# Reading a Minibinder's Interface with a Streptococcal Amidase

The target was an amidase from Streptococcus, possibly a single domain of it: MQKLDTYIDEHGGTPKAPEQTTGKTRDGGGVTTGDVPQGYSLTKEINTSSHTGLSYPWGQCTWFVYNRGKEVGVSFGKYMGNGGQWMSAPGYQTTHTPTEHSALSFSPGQAGADPTYGHIAFVEQVKSDGSILISESNIKGLGVVSYRTFDAETAKQFTYVIGH

The starting binder had 89 residues: QLLTLEELMEIMEKMFEQLDKALEEWAKTGDEDEFEKHFDQFNKEYKKHFKRVDFSAEDQKKFNRFEYKQYDDFFKPYKKYVYKYDKKR

The site lay mostly in target loops: the stretch from G53 to Q60, another from K78 to N82, and nearby D114, Y117, N138 and L142. The binder met it chiefly with its second and third helices. Every structure and outcome here came from a model's prediction rather than an experiment. Each variant was built on the baseline, the best design up to that point.

## 1. E32W, E36W and V82M

Once E32W, E36W and V82M were made, the binder was predicted to grip the target far more loosely than the baseline. On helix 2, E32 had hydrogen-bonded to target Y79 and E36 had formed a salt bridge with target K78. V82, on helix 3, had rested against Y79. Tryptophan cannot supply that salt bridge, but with no reliable pose, the blame could not be divided.

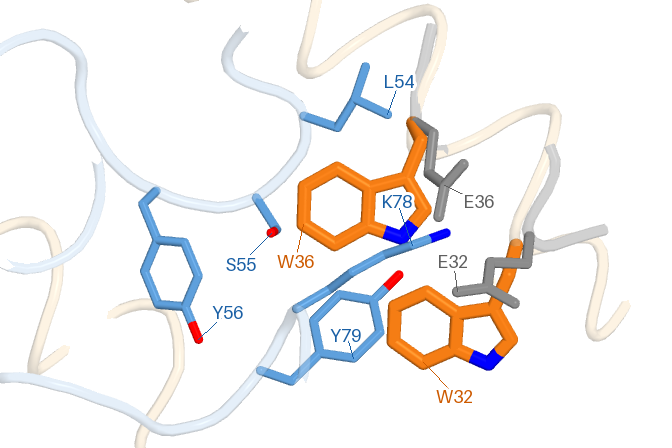
E36W and E32W overlaid on the earlier pose near target K78 and Y79, with old side chains gray, new ones orange and target residues blue. Only one of the repeated predictions is pictured each time, with dashes for its possible hydrogen bonds; the discussion ignores those that don't recur across predictions.

## 2. F35V, K47V and Y78N

Per the model, F35V, K47V and Y78N together probably lowered affinity sharply. Binder position 47 still lay against target W58, position 35 still only grazed target Y79, and position 78 stayed clear of the target. The binder shifted, however, and its F39 traded target Y56 for Y79. Shrinking these side chains may have loosened the helices, though no single culprit emerged.

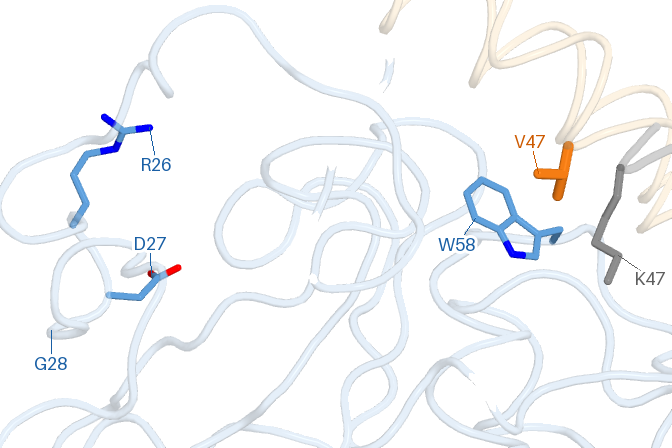
K47V beside target R26, D27, G28 and W58.

## 3. F75R

The F75R variant probably bound much worse, according to the prediction. On helix 3, phenylalanine had leaned on target Y79. Arginine instead lay against target G81 and hydrogen-bonded to Q85, while binder K47 gained a salt bridge to target D9. New polar contacts apparently did not make up for putting a long, charged side chain in a hydrophobic spot.

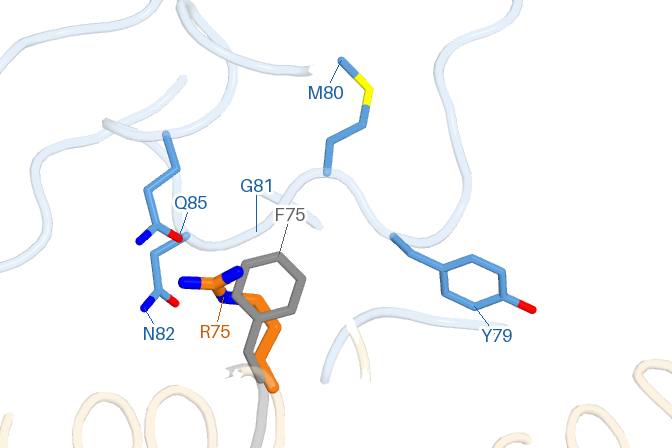
F75R among target Y79, M80, G81, N82 and Q85.

## 4. K69F

Next to the baseline, the K69F variant was predicted to bind far worse. This helix 3 lysine had only brushed target Y117, and the model could not place the variant with confidence. So slight a contact did not explain so large a loss.

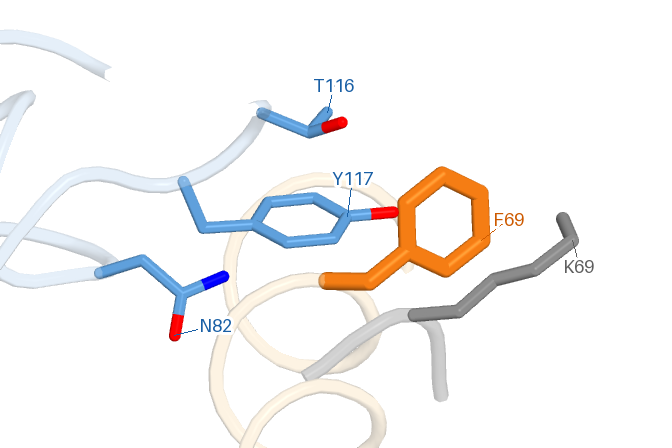
K69F overlaid on the earlier pose near target N82, T116 and Y117.

## 5. E67D

When E67D was assessed, the computed binding was weaker than the baseline's. The helix 3 glutamate had nestled against target P57 and Q60 and hydrogen-bonded to the latter. Aspartate, one carbon shorter, kept the bond but lost the packing, suggesting that reach mattered here.

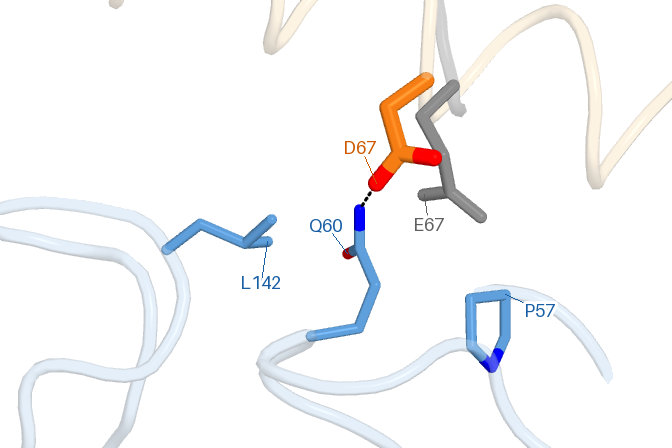
E67D with target P57, Q60 and L142.

## 6. E67Y

As for E67Y, the binder ended up binding worse in the model. Here we had the reverse case: tyrosine kept the packing against target P57 and Q60 but lost the hydrogen bond. Binder Y46 also let go of target L142. Together, the two variants suggested that glutamate suited this position because it could both pack and bond.

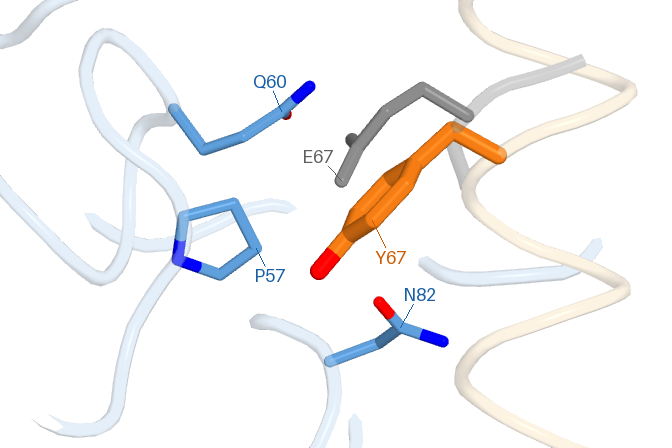
E67Y with target P57, Q60 and N82.

## 7. Y83H

With Y83H made, the binder was expected to grip about as tightly as the baseline, which stayed in place. The smaller ring gave up the helix 3 contact with target P90. Binder W26 and E32 also lost their respective packing and hydrogen bond with target Y79, while binder F35 moved against it. These peripheral contacts seemed dispensable or interchangeable.

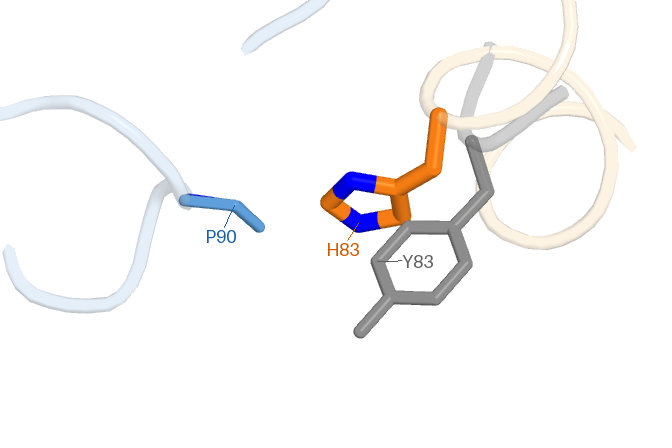
Y83H near target P90.

## 8. F39W, F66G and Y68N

Per the model, F39W, F66G and Y68N probably cut affinity steeply, and no dependable pose emerged. Binder F39 had covered target L54, S55 and Y56, and binder Y68 had sat among target Q60, D114 and Y117. F66 had made no lasting contact with the target, but glycine tends to destabilize helices. Any of these substitutions could have contributed.

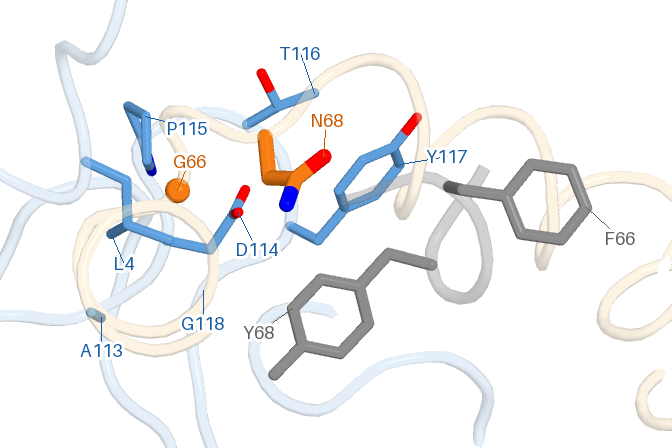
Y68N and F66G overlaid on the earlier pose near target D114, P115 and Y117.

## 9. Y68A

The Y68A variant was predicted to bind worse. Alanine kept the backbone hydrogen bond to target N82 and some contact with Y117. It lost the packing against target Q60 and D114 and the hydrogen bond to N138. Tyrosine's value therefore seemed to lie in a ring that filled the space and a hydroxyl that reached a partner.

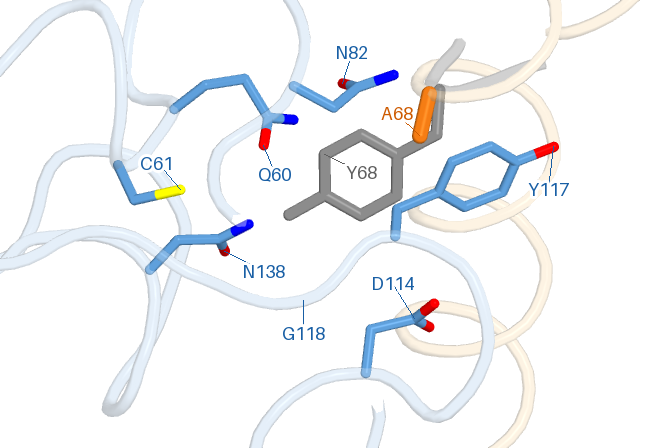
Y68A among target Q60, N82, D114, Y117 and N138.

## 10. F35Y, F50D and R65N

Compared with the baseline, the variant carrying F35Y, F50D and R65N bound far worse in the prediction, and its placement was uncertain. Binder F35 and R65 had only skimmed the target, whereas F50, on helix 2, had pressed against target W58 and L142. A charge on that hydrophobic patch was a plausible cause, though it was not tested alone.

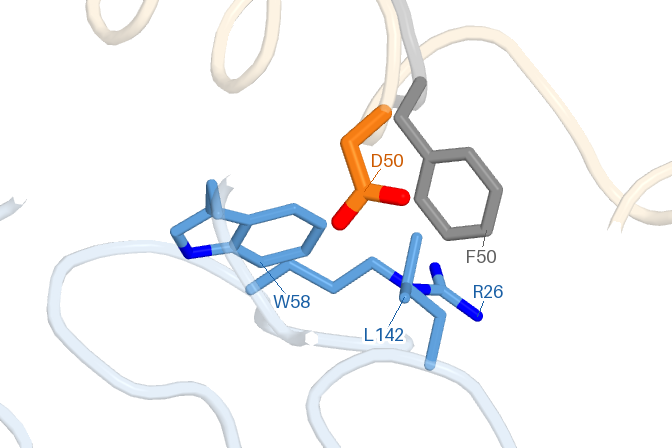
F50D overlaid on the earlier pose near target R26, W58 and L142.

## 11. N43L, Y46F and V82I

Assessed together, N43L, Y46F and V82I gave much weaker predicted binding and no trustworthy pose. From helix 2, N43 had hydrogen-bonded to the target backbone at G53, Y56 and W58, which a leucine side chain cannot do. That made N43L the natural suspect, although the milder changes at binder Y46, beside target P57 and W58, and V82, beside target Y79, could not be cleared.

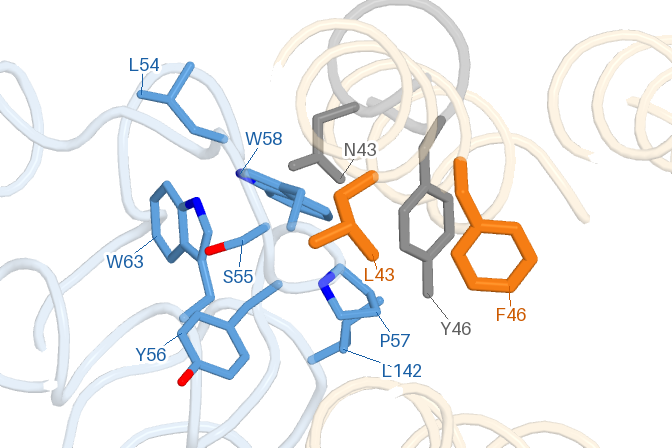
N43L and Y46F overlaid on the earlier pose near target Y56, P57, W58 and L142.

## 12. F39W, E58R and F63M

As for F39W, E58R and F63M, the modelled binder ended up binding far worse, with no settled position. Binder E58 had stood clear of the target, and F63 had only brushed target L142. F39W had now appeared in two such variants, so tryptophan may have been too bulky against target L54 to Y56, but it never appeared alone.

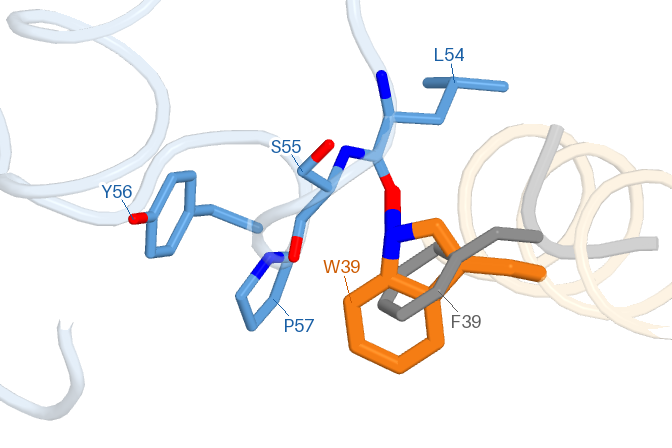
F39W beside target L54, S55, Y56 and P57.

## 13. E36K, N43W and F50Y

Once E36K, N43W and F50Y were made, the predicted grip was far looser and the pose unreliable. All three lay on helix 2. Lysine would face the like charge of target K78, tryptophan could hardly reproduce asparagine's backbone bonds, and tyrosine would add a hydroxyl near target W58 and L142. Their effects could not be separated.

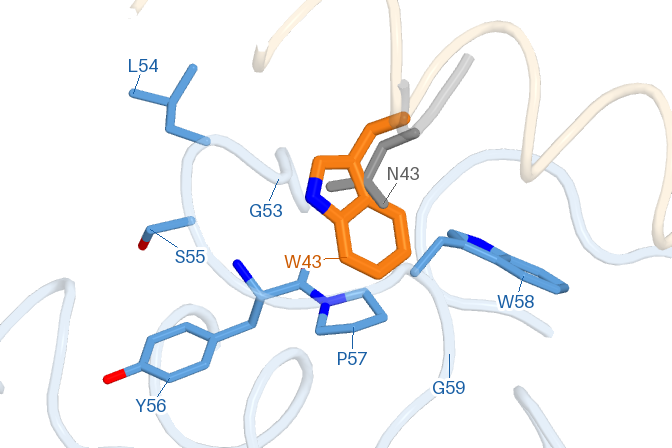
N43W overlaid on the earlier pose along target G53 to G59.

## 14. E58D, Y68N and F75V

Per the model, E58D, Y68N and F75V probably lowered affinity greatly, again leaving the pose uncertain. On helix 3, E58 had been away from the interface and F75 had contacted target Y79. Asparagine at 68 removed the ring beside target Q60 and Y117, a loss that had already seemed costly with alanine.

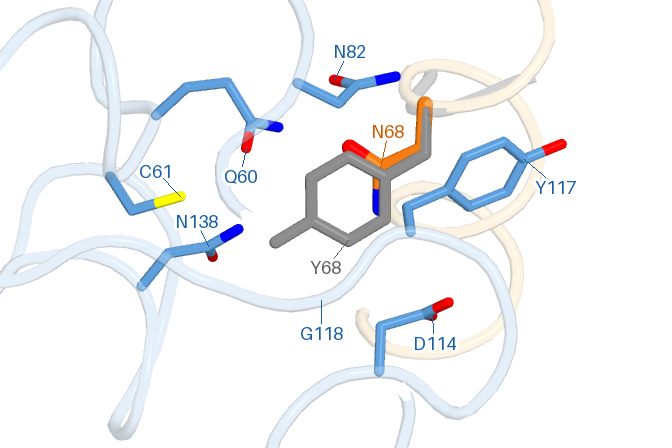
Y68N overlaid on the earlier pose among target Q60, N82, D114, Y117 and N138.

## 15. F75V

The F75V variant probably bound better, by the model's estimate, and became the baseline. Unlike arginine, valine kept the hydrophobic contact with target Y79. The binder shifted: its F35 and F39 moved against Y79 while W26 and V82 withdrew and E32 lost its hydrogen bond there. Binder Y68 gained a hydrogen bond to target Q60. A smaller nonpolar side chain may have let the helices seat more comfortably.

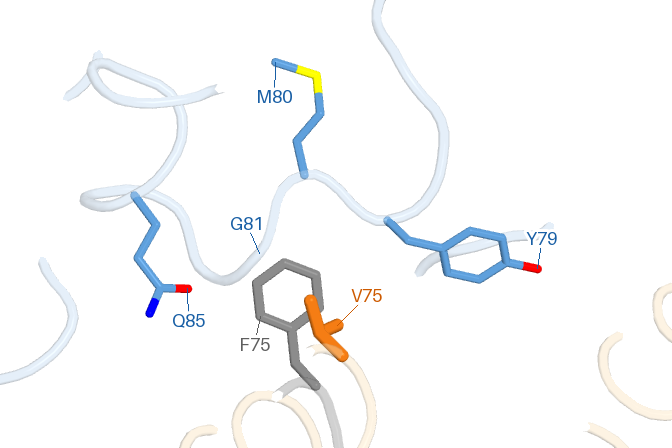
F75V with target Y79, M80, G81 and Q85.

## 16. F39D, Y46H and Y68G

Next to the new baseline, the variant with F39D, Y46H and Y68G was predicted to bind far worse. Binder D39 formed hydrogen bonds with target Y79 and the S55 backbone but left Y56. Binder H46 no longer reached target L142, and G68 kept only the backbone bond to target N82. Binder N43 also lost its packing against target P57 and W58. Added hydrogen bonds apparently could not replace the lost aromatic surface.

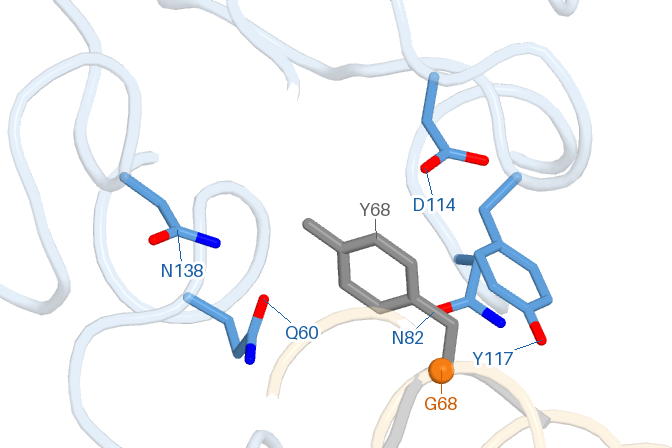
Y68G among target Q60, N82, D114, Y117 and N138.

## 17. F35L, E58D and R65Q

When F35L, E58D and R65Q were assessed, predicted binding was stronger than the baseline's, and all three were kept. Binder L35 now only grazed target Y79, D58 stayed off the target, and Q65 gave up arginine's salt bridge to target D114 and contact with P115. Elsewhere, binder F39 gained target P57, and E36 settled against target K78 as E32 lost its salt bridge there. The contacts did not clearly explain the gain, and no one substitution could be credited.

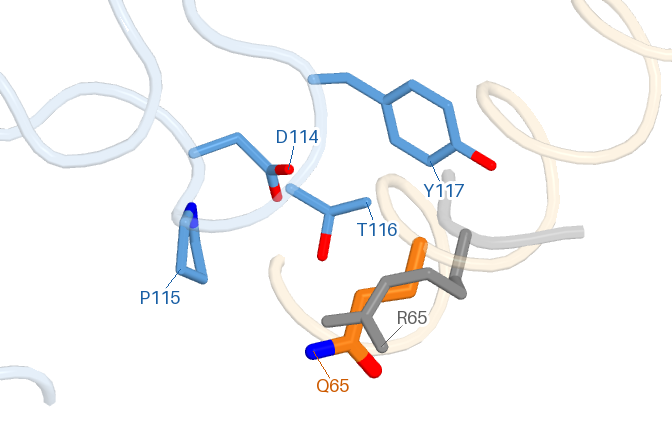
R65Q beside target D114, P115, T116 and Y117.

That last variant, carrying F35L, E58D, R65Q and F75V, was the best overall, with a confidently modelled interface and far better predicted binding than the start: QLLTLEELMEIMEKMFEQLDKALEEWAKTGDEDELEKHFDQFNKEYKKHFKRVDFSADDQKKFNQFEYKQYDDFVKPYKKYVYKYDKKR

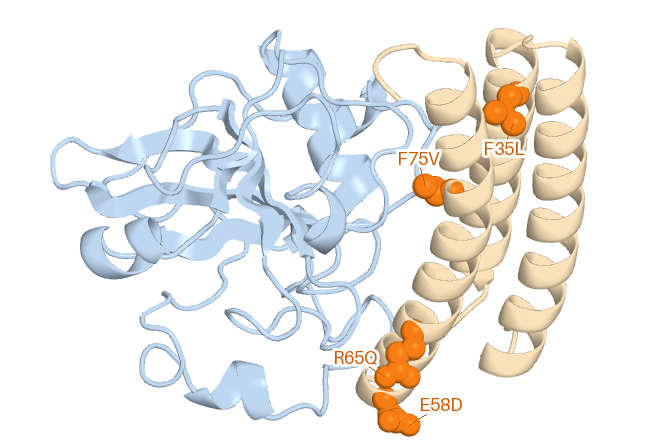
The final complex, with the target pale blue, the binder pale orange and side chains that differ from the start as orange spheres.

So what did this target want? On binder helix 2, the predictions favored keeping aromatic F39, Y46 and F50 over target L54 to W58 and L142, with N43 bonding to the loop's backbone and an acidic E36 facing target K78. That evidence came from combined substitutions, so it was less certain position by position.

On helix 3, single substitutions spoke more clearly. The predictions favored glutamate at 67, long enough to pack while bonding to target Q60, and tyrosine at 68, between target Q60, Y117 and N138. At 75 they favored small, nonpolar valine, although in the final design the binder's F39, F74 and Y78 were the residues resting on target Y79. Binder N64 and Y71 also hydrogen-bonded to the target but were never varied.

The predictions argued against arginine at 75, phenylalanine at 69, shrinking 67 or 68, and trading aromatic packing for extra polar contacts.